The target is a thiamine S protein from Bacteroidota, possibly a single domain of it. The binding site combines a partly hydrophobic patch of strands with neighboring helices, an acidic loop and the glycine-rich C-terminal tail.

Target sequence: MATVIIPTPLRKFTDQQASVKLDAETVQAAIDRLIELYPVLAQHLLDKEGQVRAFVRIFLEDEDILALDGPNTALKSDSTLSIIPAIAGGIDL

Starting antibody Fv: VH: QVQLVQSGAEVKKPGASVKVSCKASGYTSKIYIIHWVRQAPGQGLEWMGYIFFYDGETNYHQNFKDRVTMTRDTSISTAYMELSRLRSDDTAVYYCARDGLLSPNEFFFDPWGQGTTVTVSS VL: DIVMSQSPSSLSASVGDRVTITCKSSQSVYSSFFDDNLLAWYQQKPGKSPKLLIYWADERASGVPDRFSGSGSGTDFTLTISSLQPEDFATYYCQQVRSGFTFGQGTKLEIK

In silico complex, binder last:
Amino acid sequence: MATVIIPTPLRKFTDQQASVKLDAETVQAAIDRLIELYPVLAQHLLDKEGQVRAFVRIFLEDEDILALDGPNTALKSDSTLSIIPAIAGGIDL
Amino acid sequence: QVQLVQSGAEVKKPGASVKVSCKASGYTSKIYIIHWVRQAPGQGLEWMGYIFFYDGETNYHQNFKDRVTMTRDTSISTAYMELSRLRSDDTAVYYCARDGLLSPNEFFFDPWGQGTTVTVSS
Amino acid sequence: DIVMSQSPSSLSASVGDRVTITCKSSQSVYSSFFDDNLLAWYQQKPGKSPKLLIYWADERASGVPDRFSGSGSGTDFTLTISSLQPEDFATYYCQQVRSGFTFGQGTKLEIK
Repeated sequence: MATVIIPTPLRKFTDQQASVKLDAETVQAAIDRLIELYPVLAQHLLDKEGQVRAFVRIFLEDEDILALDGPNTALKSDSTLSIIPAIAGGIDL
Repeated sequence: QVQLVQSGAEVKKPGASVKVSCKASGYTSKIYIIHWVRQAPGQGLEWMGYIFFYDGETNYHQNFKDRVTMTRDTSISTAYMELSRLRSDDTAVYYCARDGLLSPNEFFFDPWGQGTTVTVSS
Repeated sequence: DIVMSQSPSSLSASVGDRVTITCKSSQSVYSSFFDDNLLAWYQQKPGKSPKLLIYWADERASGVPDRFSGSGSGTDFTLTISSLQPEDFATYYCQQVRSGFTFGQGTKLEIK
């Protein structure tokens, strides 16, 4: 099972859990599974088209997935994903 | 515990440049932001900009963008702030401060370096 | 830029006093994305670097005594010290991080 680290201010939407363990083969599958478990996260993590918001960065271990295969990046059973909302220039939602 | 240790005090003449270093210790991840903040004598805190330590992406306050350069060296966990074309009103204490990005106080500055005094005098 | 205005600029108080310091922003610092206020308070003693006291408007940083509390939302915020101690004489700054990273001008708290 992969581990998804939840940004601290969003943990109120994951029952106060700092991380969520889930079965997924790719980063996209992990995000889809996370939304299935905690549907309110969709409005925080996804845009209108259902894509991860541009200001949300996702790291597999210590690497940005954009330097890997993006949403198709493969996961292992001990993989750790970190979800990091960027605040460069502020967040106006 | 994470500490930020800055380089020593500098005395410069107008027109020169200064480069201040900020070494992070006790931290193994590159996923953090280093902010630079200055404080002129008897004055408040002025944010200058940040660098994302992972990829070196920078964001400068408009008041400094023409004179400041922020860089980092991941091999020694050190961030740098260089301010060029110094003026007497650049005399200040220069601080680095960290945003850990994966902590409860994400987006806020903790810890701070000890400060570097830069004196610009003719 | 969001302007942060602190009040008072300075005050004198005695050990044991209850002290309040206010901070007003020119625009709301509330984030609908986080459903919280992007506002912090820092303490700075003479010759020392600032120290984070309060983040998200009302959360105490690690190691900060419970006599310190933050409150407010949107544009109006308050730092309260419920029973002033000798080590609390310092300058206090608010900071917004919703749009840029702007500090208030500071409030100097002196011993009476």

All structures and binding outcomes here come from computation, not measurement. Numbering is sequential along each chain. Antibody residues are marked heavy or light, and all others belong to the target. Each variant is made from the parent sequence, the best design up to that point.

## Variant 1: heavy 31, light 35

What does heavy Ile31Leu/light Asp35Tyr do?

Result: Predicted binding is weaker. Heavy Leu31 rests against target Phe59, as isoleucine does. Light Tyr35 keeps a backbone hydrogen bond to target Lys12 but trades the salt bridge for packing against Lys12, Phe13 and His44. The lost charge pair may matter, though either replacement could be responsible.

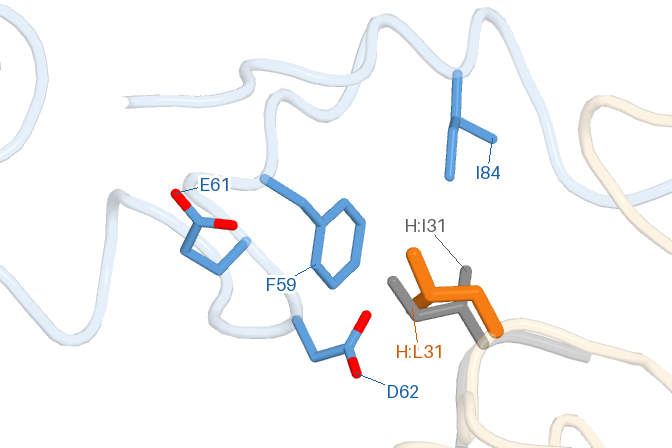
Heavy Ile31Leu near target Phe59 and Ile84, with the old side chain gray, the new one orange and target residues blue. Throughout, dashed lines are the polar contacts of just the one model drawn; only those that persist from model to model count as bonds in the text.

## Variant 2: heavy 53 and 107

How does heavy Phe53Pro/heavy Phe107Gly fare?

Result: The pair is predicted to destabilize the complex. Heavy Phe107 lies against target Ile87, whereas glycine only grazes Ala88, plausibly leaving the tail less covered. Heavy position 53 has no lasting target contact either way, but proline could alter its loop.

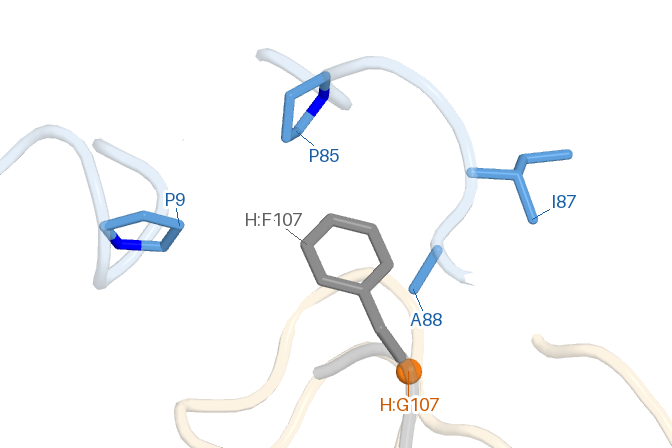
Heavy Phe107Gly beside target Ile87 and Ala88.

## Variant 3: heavy 106, light 97

What follows from heavy Glu106Met/light Val97Tyr?

Result: Predicted affinity is about the same, and the parent sequence stays. Heavy Met106 packs against target Pro85, which glutamate only brushes, while light Tyr97 skims Gly89 and Gly90. Elsewhere, heavy Phe107 gains contact with target Ala88, and heavy Phe52 loses its packing with Arg57.

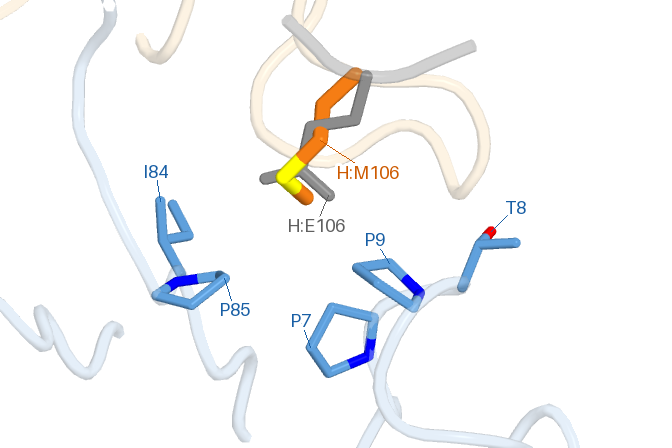
Heavy Glu106Met with target Pro9, Ile84 and Pro85.

## Variant 4: heavy 54

What happens with heavy Tyr54Asp?

Result: Predicted affinity falls sharply. This CDR-H2 tyrosine lies against target Phe59, Glu63 and Asp64, hydrogen bonding to Glu63 and the Asp64 backbone. Aspartate hardly reaches Phe59 and Asp62, and the acidic loop probably repels its negative charge.

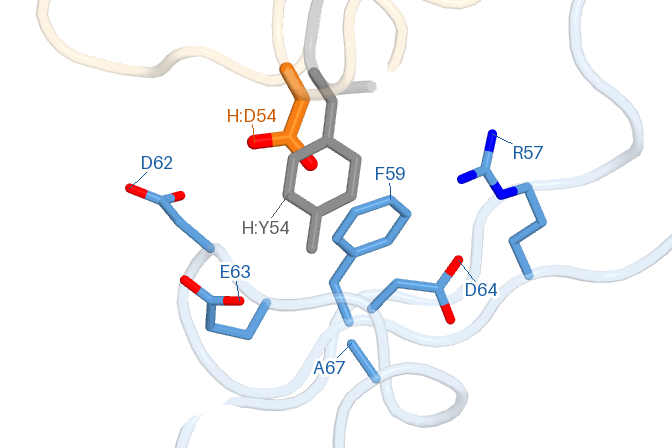
Heavy Tyr54Asp near target Phe59, Asp62, Glu63 and Asp64.

## Variant 5: heavy 30 and 104

How does the complex respond to heavy Lys30Arg/heavy Pro104Gln?

Result: Predicted binding is stronger, and this becomes the parent sequence. In CDR-H1, heavy Lys30 only brushes target Glu63, but arginine forms a salt bridge with it and a hydrogen bond to the Asp62 backbone. Its broad, positively charged tip seems well suited to this acidic loop. In CDR-H3, heavy Gln104 fits more closely against target Thr8 than proline does, so either replacement may contribute.

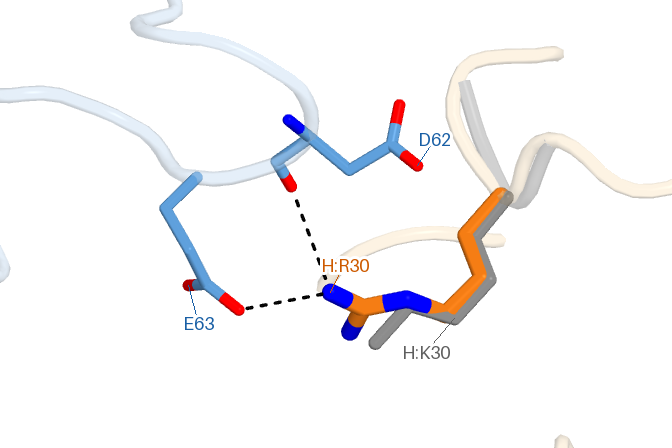
Heavy Lys30Arg beside target Asp62 and Glu63.

## Variant 6: heavy 102, light 34

What is the effect of heavy Leu102Ser/light Phe34Tyr?

Result: Predicted affinity falls. Heavy Leu102 covers target Ser82 and Ile84, while serine scarcely reaches Ile84. Light Tyr34 keeps the phenylalanine's contacts and adds a hydrogen bond to the target Ala86 backbone, but neighboring light Phe33 loses its packing with Leu10 and Pro85. The lost hydrophobic contact may outweigh the polar gains.

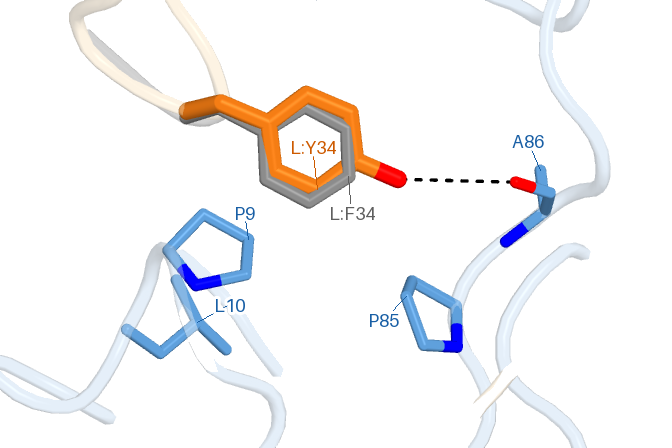
Light Phe34Tyr among target Pro9, Leu10, Pro85 and Ala86.

## Variant 7: heavy 106

What does heavy Glu106Met do on its own?

Result: It is predicted to stabilize the complex and joins the parent sequence. Glutamate packs against target Pro9, whereas methionine spans Pro9, Ile84 and Pro85. A flexible, uncharged side chain likely suits this nonpolar patch, and the gain comes even though heavy Glu57 loses its salt bridge to target Arg57. In variant 3, light Val97Tyr or the different parent sequence may have masked the benefit.

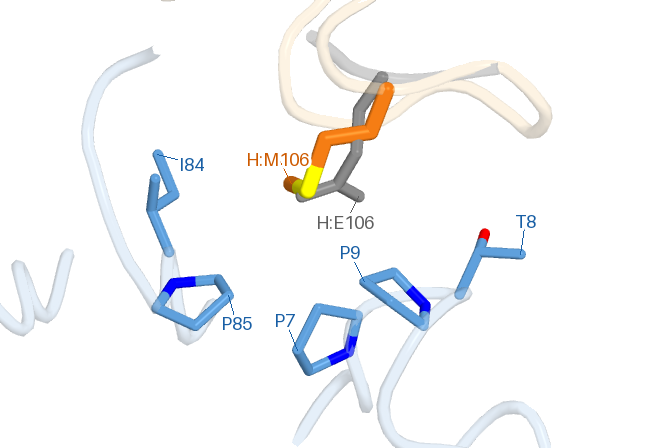
Heavy Glu106Met near target Pro9, Ile84 and Pro85.

## Variant 8: heavy 52

How does heavy Phe52Val fare?

Result: Predicted binding is much weaker. The CDR-H2 phenylalanine sits against target Phe59, while valine makes only glancing contact with Ile87. Both are hydrophobic, so the ring's reach and shape probably matter here.

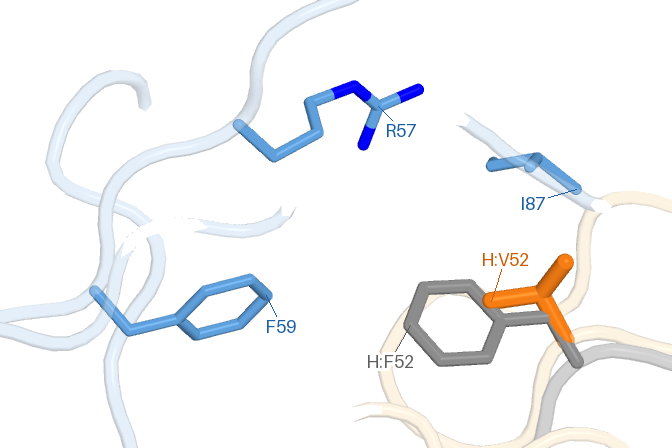
Heavy Phe52Val with target Arg57, Phe59 and Ile87.

## Variant 9: heavy 107, light 36

What comes of heavy Phe107Met/light Asp36Trp?

Result: Predicted binding is essentially unchanged, so neither is kept. Heavy Met107 gives up the ring's packing with target Ala88 and Ile91. Light Trp36 settles against target Thr8 and Pro9, where aspartate only grazes Lys12. The loss and gain may cancel.

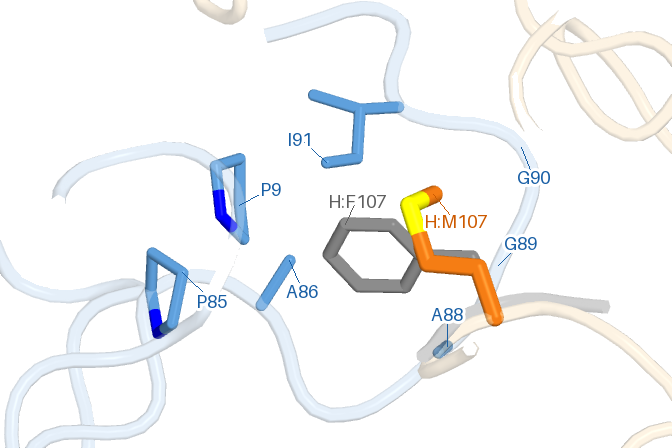
Heavy Phe107Met beside target Ala88, Gly89 and Ile91.

## Variant 10: heavy 54, light 35

What happens with heavy Tyr54His/light Asp35Tyr?

Result: Together they are predicted to destabilize the complex. Heavy His54 still meets target Phe59, but exchanges the contacts with Glu63 and Asp64 for a hydrogen bond to the Asp62 backbone. Light Tyr35 leans on target Phe13 and loses the backbone hydrogen bond to Lys12. Either change could carry the cost.

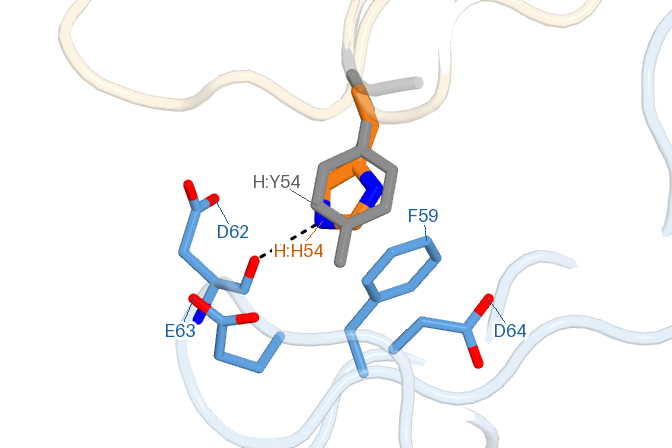
Heavy Tyr54His near target Phe59, Asp62, Glu63 and Asp64.

## Variant 11: heavy 31, light 36

How does heavy Ile31Leu/light Asp36Arg affect the complex?

Result: Predicted affinity falls. Heavy Leu31 again preserves contact with target Phe59, while light Arg36 puts a positive charge close to target Lys12. Repulsion is a reasonable explanation, but the leucine also appears in variant 1 and may have a cost of its own.

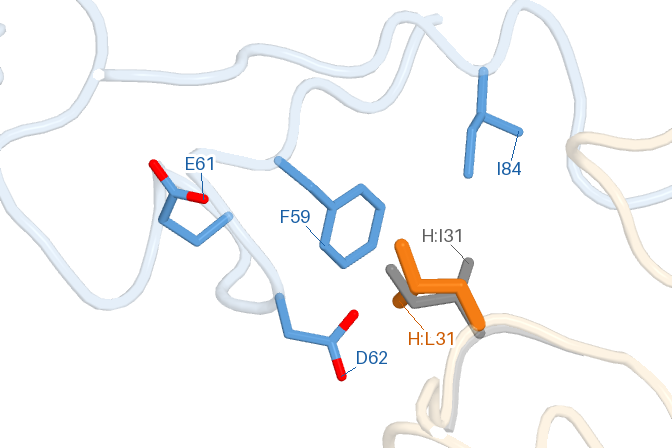
Heavy Ile31Leu with target Phe59, Glu61, Asp62 and Ile84.

## Variant 12: heavy 107, light 35

What does heavy Phe107Leu/light Asp35Trp do?

Result: Predicted affinity holds roughly steady, and the parent sequence stays. Heavy Leu107 loses the packing with target Ala88 and Ile91 and only skims Ala86. Light Trp35 retains the backbone hydrogen bond to target Lys12 and adds packing against Phe13 and His44, which may compensate.

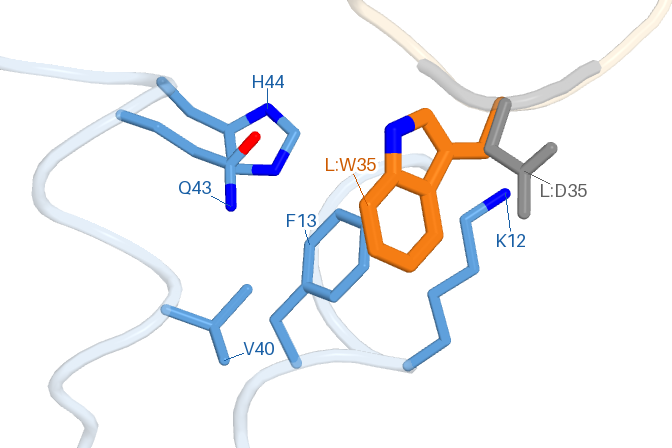
Light Asp35Trp beside target Lys12, Phe13 and His44.

## Variant 13: light 30 and 101

What follows from light Tyr30Phe/light Phe101Tyr?

Result: Predicted affinity rises, and both enter the parent sequence. Their own contacts do not explain why. Light position 30 has no persistent target contact, and light Tyr101 merely brushes target Ala88, where phenylalanine packs against Ala88 and Gly89. The effect may be indirect, since heavy Glu57 regains its salt bridge to target Arg57 and heavy Phe107 gains contact with Gly89.

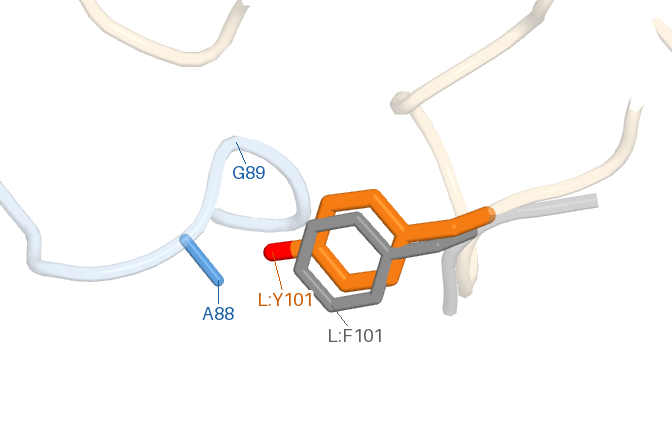
Light Phe101Tyr near target Ala88 and Gly89.

## Variant 14: heavy 52

What is the effect of heavy Phe52Ala?

Result: The replacement is predicted to destabilize the complex. In this parent sequence the ring rests on target Ile87, while alanine has no lasting contact. Nearby heavy Tyr54 also loses its hydrogen bonds to target Glu63 and Asp64, suggesting that the ring helps position CDR-H2.

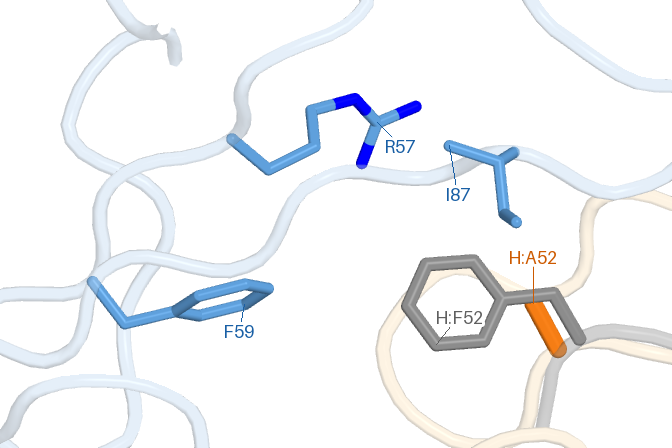
Heavy Phe52Ala with target Arg57, Phe59 and Ile87.

## Variant 15: heavy 106, light 35

How does heavy Met106Glu/light Asp35Phe fare?

Result: Predicted binding is far weaker. Heavy Met106 packs against target Pro9 and Pro85, whereas glutamate only grazes Pro7, Thr8 and Pro9. Adjacent heavy Phe107 loses its packing with Ala88 and Gly89. Light Phe35 keeps the backbone hydrogen bond to target Lys12 and adds contact with Phe13 and His44. Variant 7 points to the lost methionine as a likely cause, though light Phe35 may contribute.

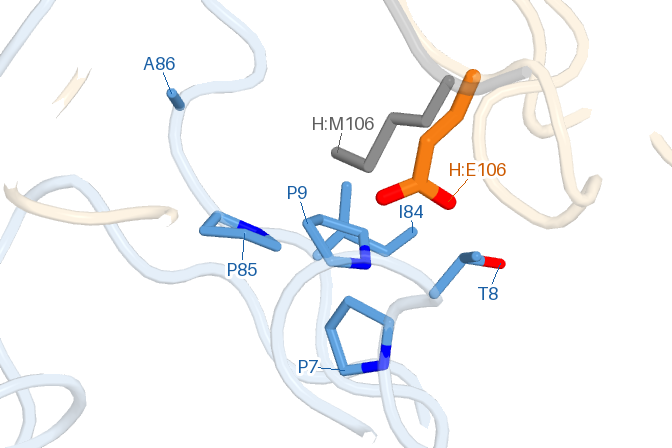
Heavy Met106Glu among target Pro7, Thr8, Pro9 and Pro85.

## Variant 16: heavy 54, light 97

What comes of heavy Tyr54Asn/light Val97Ile?

Result: Predicted binding is about the same, and neither is carried forward. Heavy Asn54 keeps contact with target Phe59 and hydrogen bonds to the Asp62 backbone instead of Glu63 and Asp64. Light Ile97, like valine, only skims Gly89 and Gly90. Asparagine resembles aspartate without the charge, which supports repulsion as a cause in variant 4. Its contacts also match histidine's, so these alone do not explain variant 10.

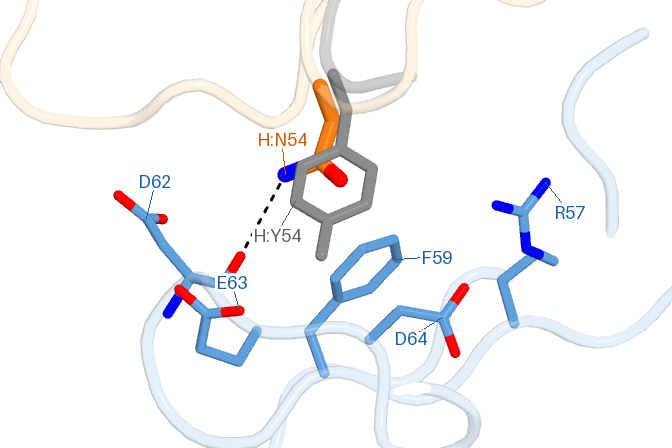
Heavy Tyr54Asn near target Phe59, Asp62, Glu63 and Asp64.

## Variant 17: heavy 30 and 107

What happens with heavy Arg30Lys/heavy Phe107Gly?

Result: Predicted affinity falls steeply. Heavy Lys30 loses the salt bridge to target Glu63 and the hydrogen bond to the Asp62 backbone. Heavy Gly107 gives up packing along the tail from Ala86 to Gly89. Both losses probably count, but their shares cannot be separated.

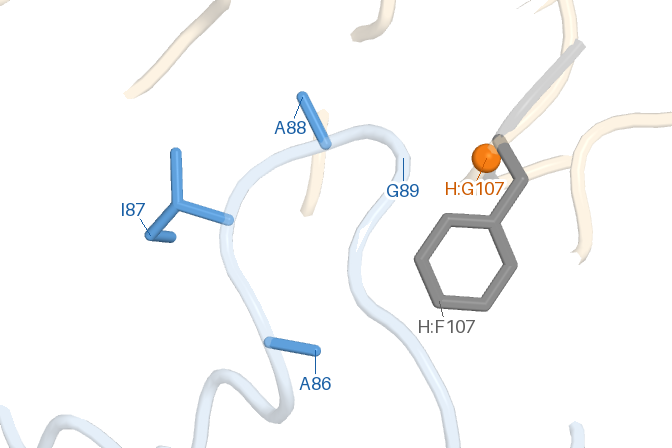
Heavy Phe107Gly beside target Ala86, Ile87, Ala88 and Gly89.

## What this target wants

The best design is variant 13, which carries heavy Lys30Arg/Pro104Gln/Glu106Met and light Tyr30Phe/Phe101Tyr. Its predicted binding is much stronger than that of the starting design, and its interface is modelled with confidence.

Final sequence: VH: QVQLVQSGAEVKKPGASVKVSCKASGYTSRIYIIHWVRQAPGQGLEWMGYIFFYDGETNYHQNFKDRVTMTRDTSISTAYMELSRLRSDDTAVYYCARDGLLSQNMFFFDPWGQGTTVTVSS VL: DIVMSQSPSSLSASVGDRVTITCKSSQSVFSSFFDDNLLAWYQQKPGKSPKLLIYWADERASGVPDRFSGSGSGTDFTLTISSLQPEDFATYYCQQVRSGYTFGQGTKLEIK

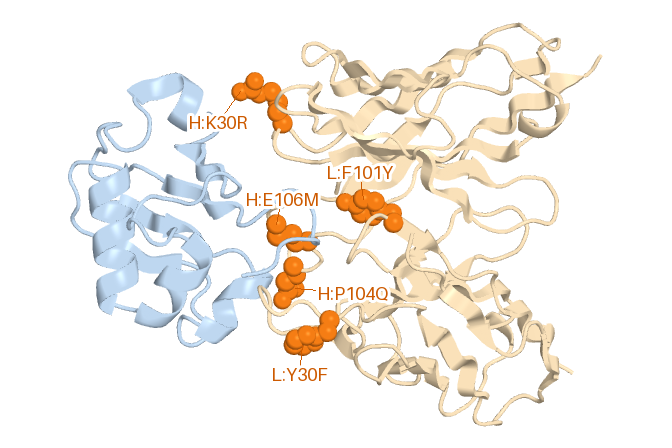
The final complex, with the target pale blue, the binder pale orange and side chains that differ from the start as orange spheres.

The predictions favor hydrophobic coverage of the target's prolines, strands and tail. The clearest evidence is for methionine at heavy 106, against target Pro9 and Pro85, and phenylalanine at heavy 52, near Phe59 and Ile87. Paired replacements also support leucine at heavy 102 and a bulky nonpolar side chain at heavy 107. Light Phe33, Phe34 and Trp56 add aromatic packing around target His44, Pro85 and Pro9. Light Phe30 and Tyr101 are favored together, for unclear reasons.

Around this core, the predictions favor complementary polar groups. Heavy Arg30, which arrives together with heavy Gln104, faces the acidic loop, as does heavy Tyr54, where asparagine seems tolerable. Heavy Asp55 and Glu57 pair with target Arg57, and light Arg98 with target Asp92, although no variant replaces these.

The predictions argue against acidic side chains at heavy 54 or 106 and small ones at heavy 52. On the less direct evidence of paired replacements, they also disfavor glycine at heavy 107, serine at heavy 102, leucine at heavy 31, tyrosine at light 35 and a positive charge at light 36, next to target Lys12.